The target is small ribosomal subunit protein uS19c from the Heliantheae alliance, or possibly one domain of it. Its site combines an N-terminal loop with neighbouring helices and loops.

Target sequence: MAPLINRFPFVANHLKRMITKLNANDEKHVIKSWSRASMIIPEMVGHRIAIHNGKKHRPIQIKDAMVGHKLGEFALTRARKPQKQQNVKKPGKKK

Starting antibody Fv: VH: QVQLVQSGAEVKKPGSSVKVSCKASGGTFSDAVINWVRQAPGQGLEWMGGIDPEDGTPNYAQKFQGRVTITADKSTSTAYMELSSLRSEDTAVYYCARTPLTENPLSQFLDVWGQGTTVTVSS VL: QSVLTQPPSASGTPGQRVTISCSGSSSNFRGSLINWYQQLPGTAPKLLIYDSNKRASGVPDRFSGSKSGTSASLAISGLQSEDEADYYCAAPNYLLKSGVFGGGIKLTVL

Co-folded model of the target and the binder:
Amino acid sequence: MAPLINRFPFVANHLKRMITKLNANDEKHVIKSWSRASMIIPEMVGHRIAIHNGKKHRPIQIKDAMVGHKLGEFALTRARKPQKQQNVKKPGKKK
Amino acid sequence: QVQLVQSGAEVKKPGSSVKVSCKASGGTFSDAVINWVRQAPGQGLEWMGGIDPEDGTPNYAQKFQGRVTITADKSTSTAYMELSSLRSEDTAVYYCARTPLTENPLSQFLDVWGQGTTVTVSS
Amino acid sequence: QSVLTQPPSASGTPGQRVTISCSGSSSNFRGSLINWYQQLPGTAPKLLIYDSNKRASGVPDRFSGSKSGTSASLAISGLQSEDEADYYCAAPNYLLKSGVFGGGIKLTVL
Repeated sequence: MAPLINRFPFVANHLKRMITKLNANDEKHVIKSWSRASMIIPEMVGHRIAIHNGKKHRPIQIKDAMVGHKLGEFALTRARKPQKQQNVKKPGKKK
Repeated sequence: QVQLVQSGAEVKKPGSSVKVSCKASGGTFSDAVINWVRQAPGQGLEWMGGIDPEDGTPNYAQKFQGRVTITADKSTSTAYMELSSLRSEDTAVYYCARTPLTENPLSQFLDVWGQGTTVTVSS
Repeated sequence: QSVLTQPPSASGTPGQRVTISCSGSSSNFRGSLINWYQQLPGTAPKLLIYDSNKRASGVPDRFSGSKSGTSASLAISGLQSEDEADYYCAAPNYLLKSGVFGGGIKLTVL
């Protein structure tokens, strides 16, 4: 990305075209893509996107919690659970 | 603190054009996208387009594509919106508003608004 | 591109808590960052809430925003007469690098 400041998320053109078409027609076909660098945007939520992981396209259901992540974060070559931070409650400030 | 000061009210005839200016002061002009939003009498807000002053790249709402031209002059910290082929339904208050740069590209809000420019198109 | 729906009006009395709603027509709304603007009579709009739940600088903490499912809410606690205004929700359109406003809601303070 050019300087630290981003104007709008990067989304590969083929993804823009497919999401635009499917949303206009209210369709839910699986979208194939090689773009691991595309950011997940709200317009993608509810679609299935099959991201190429180097061997095959693995379909994922796009959920709202994924928005802001890149598609490549979900295109693992092996079945592996992402490590999730637990909700860690720190000792709070004294009142 | 950033202020956006717009040019004064205009009365125009149908078929003509209007050009509204928006001058930024108290901040950095190139650190924000300048948006144009209009409001017809008694009606809601309608986004028209915007421009990134850094590279001069405009975006337009489809409704206005072909009639609106948005430009920016970095040397004067001024953005312009020109609307052509005016009709009576173009009578509205025209606002400029800025979208500040953030590290989150999903964050797209209008934090500072100009005072508005009333454009009246009378037949 | 998303359509944002707001009721045309709402009312409350001083000191009351009121909630103003905004709903999206599609699953796209779930991941959207919703902004809220206040427009006092005869004035330019003013940012109240950005990114669904963050208060803009200088906005009192009696204003709060939230989003759940296909609905976003602006809550105003301790309602005051100066809160009588039009309130607009808005969302970006990331495909078109644009935005859309809800139709606005007129809040009357009785």

Numbering is sequential along each chain. Binder residues carry the prefix VH or VL, and unprefixed residues belong to the target. Initially, VH meets the loop from N6 to P9, along with M39 and V67, while VL covers F8, P9, K16, I19, I41 to E43, and D64.

Every structure and binding outcome here is computed, and none comes from measurement. Each variant is made from, and compared with, the incumbent, the best design so far.

## Variant 1: VH Q108F/VL Y94V

VH Q108 hydrogen-bonds to the R7 backbone and rests against F8, while VL Y94 spans F8, P9, I41, P42 and E43. Replacing both is predicted to impair binding.

VH F108 makes no lasting contact, VH D52 loses its packing against R7, and VL V94 retains only P9 and a backbone hydrogen bond to E43. Phenylalanine lacks glutamine's bonding amide and valine covers less surface than tyrosine, so either mutation could be responsible.

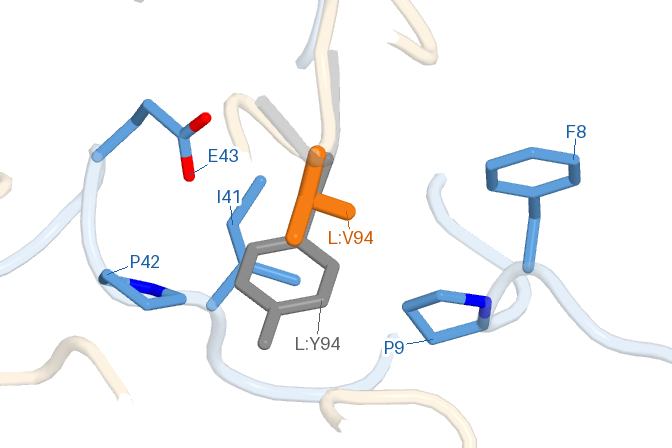
VL Y94V is shown with the old side chain in gray, the new one in orange, and target F8, P9, I41, P42 and E43 in blue. The close-ups each come from a single predicted structure, whose polar contacts are dashed; some don't hold up in repeat predictions, and the text doesn't count them.

## Variant 2: VH L101E/VH Q108I

Both CDR-H3 residues engage R7, VH L101 through packing and VH Q108 through its hydrogen bond. The variant is far inferior by the score.

Its placement on the target is uncertain, so no new contacts can be assigned. Losing a nonpolar contact and a bonding amide together may loosen the hold on this loop.

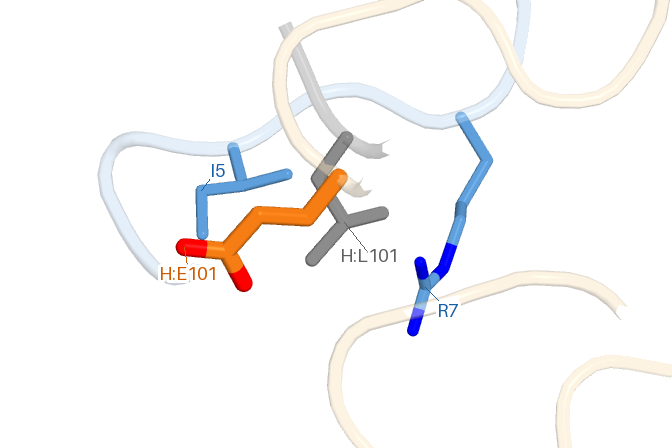
VH L101E is overlaid on the incumbent's pose beside target I5 and R7.

## Variant 3: VL S32L

VL S32, in CDR-L1, only grazes P42. Leucine leaves predicted binding about the same and is not kept. It does lie against P42, suggesting that extra nonpolar contact here is worth little by itself.

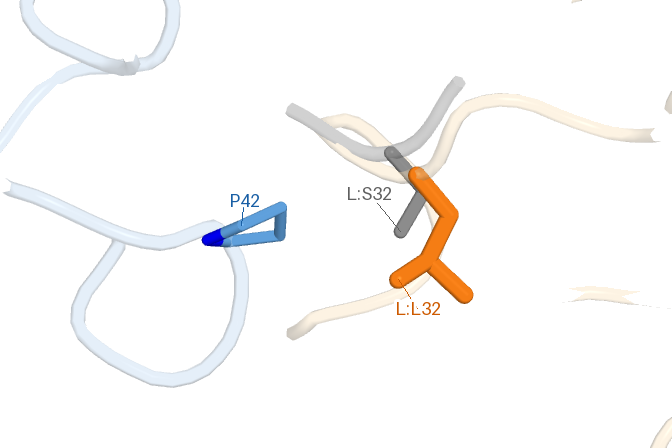
VL S32L is shown beside target P42.

## Variant 4: VH P105R/VL R30K

VH P105 sits against N6, F8, P9 and M39, and VL R30 against D64. The variant is roughly level by the score, and the incumbent stays.

VH R105 hydrogen-bonds to the N6 backbone and contacts R7, F8 and P9, but leaves M39. VH V33 gains contact with R7, while VL K30 scarcely reaches D64. These gains and losses may cancel.

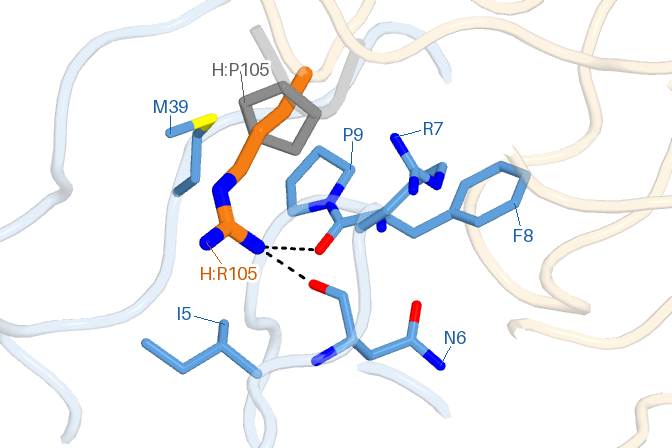
VH P105R appears with target I5 to P9 and M39.

## Variant 5: VL N28D/VL Y94V

VL N28 touches E43, and VL Y94 bridges the F8 and P42 regions. Together, the mutations are expected to reduce affinity.

VL D28 shifts to P42, and VL V94 keeps P9, I41 and its backbone bond to E43. New contacts form with F8, E43 and V45, but VH Q108 loses its bond to R7 and VH P105 leaves N6. The parallel with variant 1 points toward the missing tyrosine ring, although neither variant isolates it.

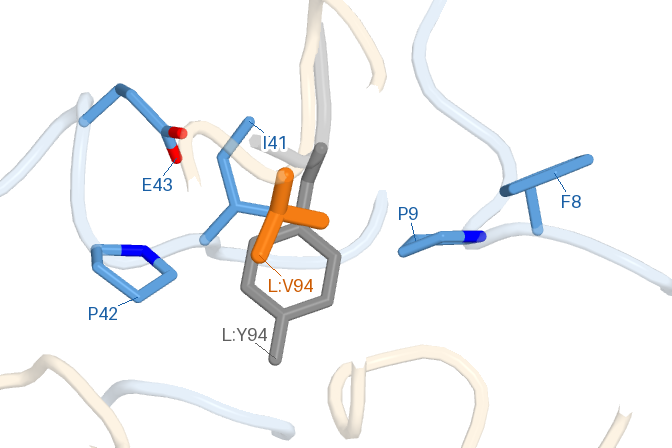
VL Y94V is drawn among target F8, P9, I41, P42 and E43.

## Variant 6: VL N28M/VL L95N

VL N28 borders E43, while VL L95 in CDR-L3 nestles among K16, I19, I41 and E43. This pair is predicted to impair binding severely.

No reliable bound arrangement emerges. Polar asparagine plausibly suits the two target isoleucines poorly, though the methionine may also contribute.

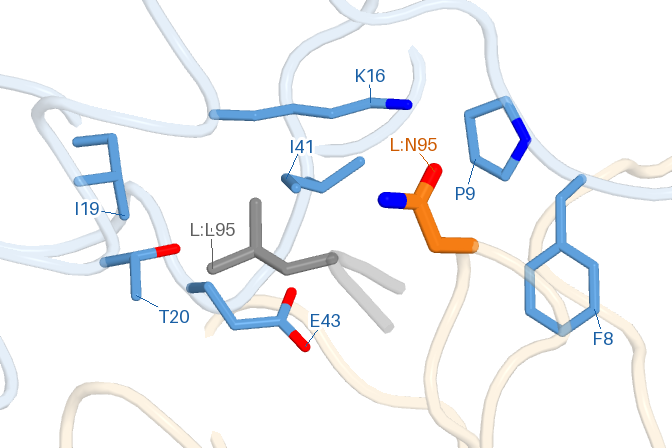
VL L95N is overlaid on the incumbent's pose near target K16, I19, T20, I41 and E43.

## Variant 7: VL S32Y/VL S98F

These serines make only glancing contact, VL S32 with P42 and VL S98 with F8. The aromatic pair is expected to enhance affinity, and the variant becomes the incumbent.

VL Y32 lies against P42 and E43 and hydrogen-bonds to E43, whereas VL F98 still only brushes F8. VL N28 gains packing and a hydrogen bond at P42, VH V33 reaches R7, and VL Y94 loses F8. Since leucine at VL 32 made little difference, tyrosine's combination of ring and hydroxyl is a likely explanation, but a contribution from VL F98 cannot be excluded.

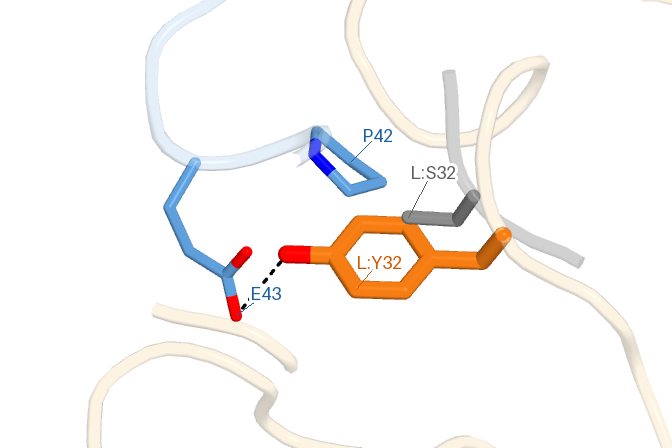
VL S32Y is shown with target P42 and E43.

## Variant 8: VH S30L

VH S30, in CDR-H1, hydrogen-bonds to R7 through its backbone. Expected affinity is essentially unchanged, so serine stays. Leucine makes the same bond, which probably depends little on the side chain.

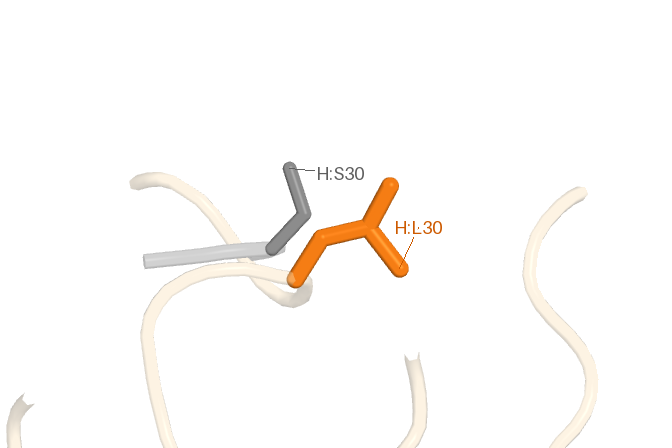
VH S30L is shown with no target residue near enough to draw.

## Variant 9: VL R30V

VL R30 lies against D64 and forms a salt bridge with it. The score hardly separates this variant from the incumbent, which is retained.

Valine keeps contact with D64 without the charge pairing, and VL L95 loses T20. The salt bridge therefore seems to add little.

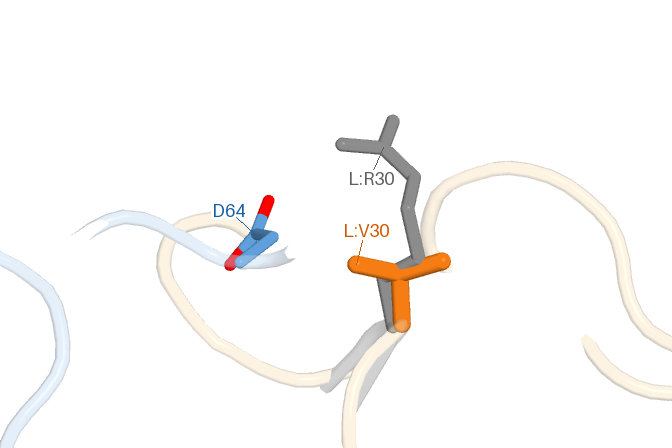
VL R30V appears next to target D64.

## Variant 10: VH E103K

VH E103, in CDR-H3, has no persistent target contact. Reversing its charge is predicted to improve binding, and the mutation is carried forward.

VH K103 meets L4, extending the interface toward the target's N-terminus. Lysine's long hydrocarbon stem may suit this leucine, and no new salt bridge appears that would explain the gain.

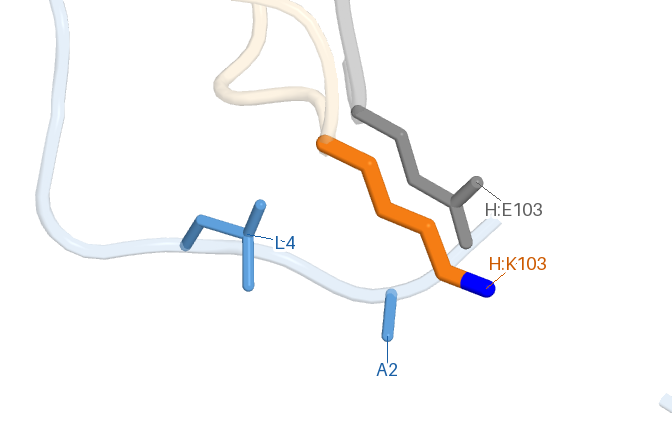
VH E103K is drawn with target A2 and L4.

## Variant 11: VH P105L/VL Y50D

VH P105 contacts F8, P9 and M39, whereas framework residue VL Y50 has no stable target partner. A large reduction in affinity is expected.

The complex cannot be modelled with confidence, so contacts offer no explanation. Proline is not indispensable, given variant 4. Leucine may fit poorly there, or the new framework charge may disturb the support for the binding loops.

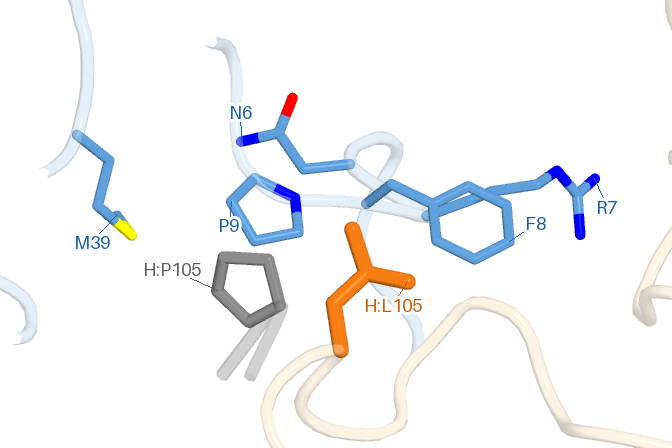
VH P105L is overlaid on the incumbent's pose with target N6 to P9 and M39.

## Variant 12: VH D31T

VH D31 lies at the edge of R7. Threonine is comparable by the score and is not adopted. Its contact is equally marginal, which may be why removing the charge matters little.

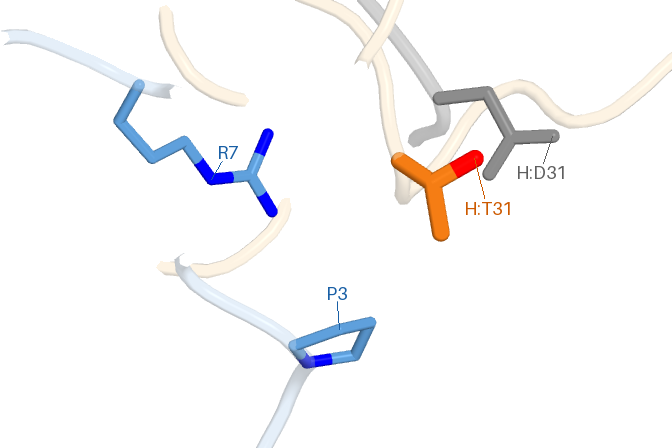
VH D31T is shown near target P3 and R7.

## Variant 13: VL G31A/VL G99L

VL G31 skims P42, D64 and V67, while VL G99 makes no sustained contact. The variant is superior by the score, and both mutations enter the incumbent.

VL A31 settles against P42, VL L99 just brushes F8, and VL N28 gives up its packing against P42. The added methyl may fill a small gap, and replacing either glycine could stiffen its loop. The two mutations' effects cannot be separated.

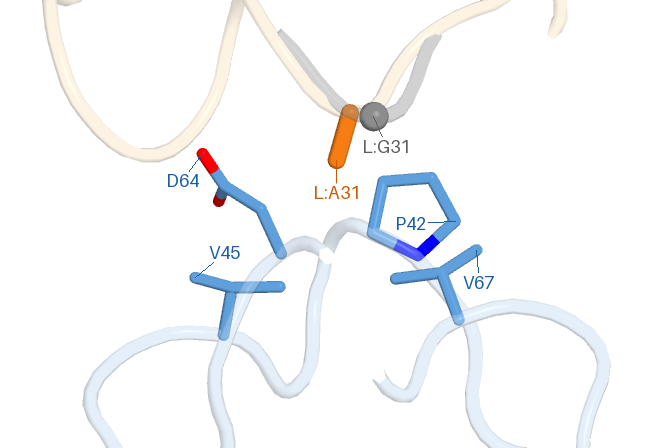
VL G31A appears with target P42, V45, D64 and V67.

## Variant 14: VH D31S/VL N28K

The VH D31 backbone now hydrogen-bonds to R7, and VL N28 bonds to the P42 backbone. Predicted binding hardly shifts, and neither mutation is kept.

VL K28 contacts E43 and V45 and bonds to the V45 backbone. VH S31 disengages, however, and VH D52 loses its packing against R7, possibly offsetting that gain.

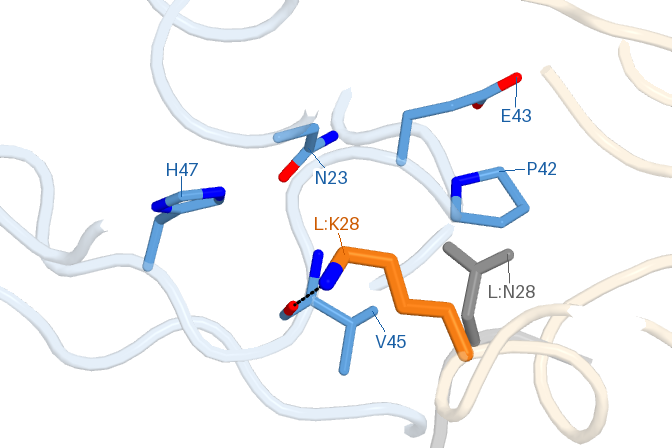
VL N28K is drawn with target N23, P42, E43, V45 and H47.

## Variant 15: VL R30S

VL R30 still forms its salt bridge with D64. Serine is expected to leave affinity about the same, so the incumbent stands. It hydrogen-bonds to D64 instead, again suggesting that this position needs no positive charge.

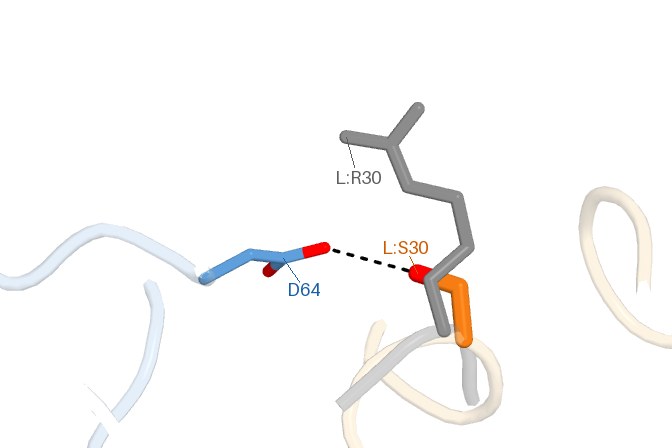
VL R30S is shown beside target D64.

## The final design

The best design is variant 13, which carries VH E103K/VL G31A/VL S32Y/VL S98F/VL G99L. It is far superior to the start by the score, and its interface is predicted with confidence.

Final sequence: VH: QVQLVQSGAEVKKPGSSVKVSCKASGGTFSDAVINWVRQAPGQGLEWMGGIDPEDGTPNYAQKFQGRVTITADKSTSTAYMELSSLRSEDTAVYYCARTPLTKNPLSQFLDVWGQGTTVTVSS VL: QSVLTQPPSASGTPGQRVTISCSGSSSNFRAYLINWYQQLPGTAPKLLIYDSNKRASGVPDRFSGSKSGTSASLAISGLQSEDEADYYCAAPNYLLKFLVFGGGIKLTVL

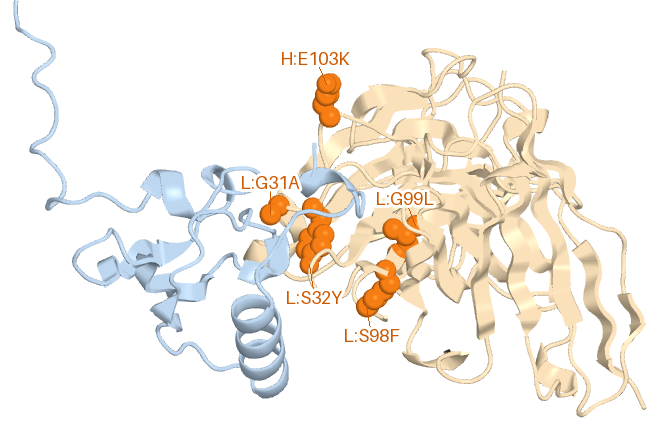
The whole final complex shows the target in pale blue, the binder in pale orange, and side chains that differ from the start as orange spheres.

## What this target wants from a binder

The predictions favor a binder that holds both the loop around R7 and the patch around P42. At the loop, VH D52 supplies a negative charge for R7, VH Q108 an amide for the R7 backbone, and VH P105 and VH L106 nonpolar surface for P9. Lysine is preferred to glutamate at VH 103, although its L4 contact is not evident in the final model.

At the patch, the favored arrangement has a broad aromatic side chain at VL 94, a hydrophobic one at VL 95 against I19 and I41, and a tyrosine at VL 32 that covers P42 and bonds to E43. Alanine at VL 31 adds close packing. These preferences rest on paired mutations, and the roles of VL F98 and VL L99 remain unresolved.

VH 30, VH 31 and VL 30 tolerate the replacements tried. The predictions disfavor combinations that shrink VL Y94, make VL L95 polar, replace VH Q108 with a hydrophobic residue, or join VH P105L to VL Y50D.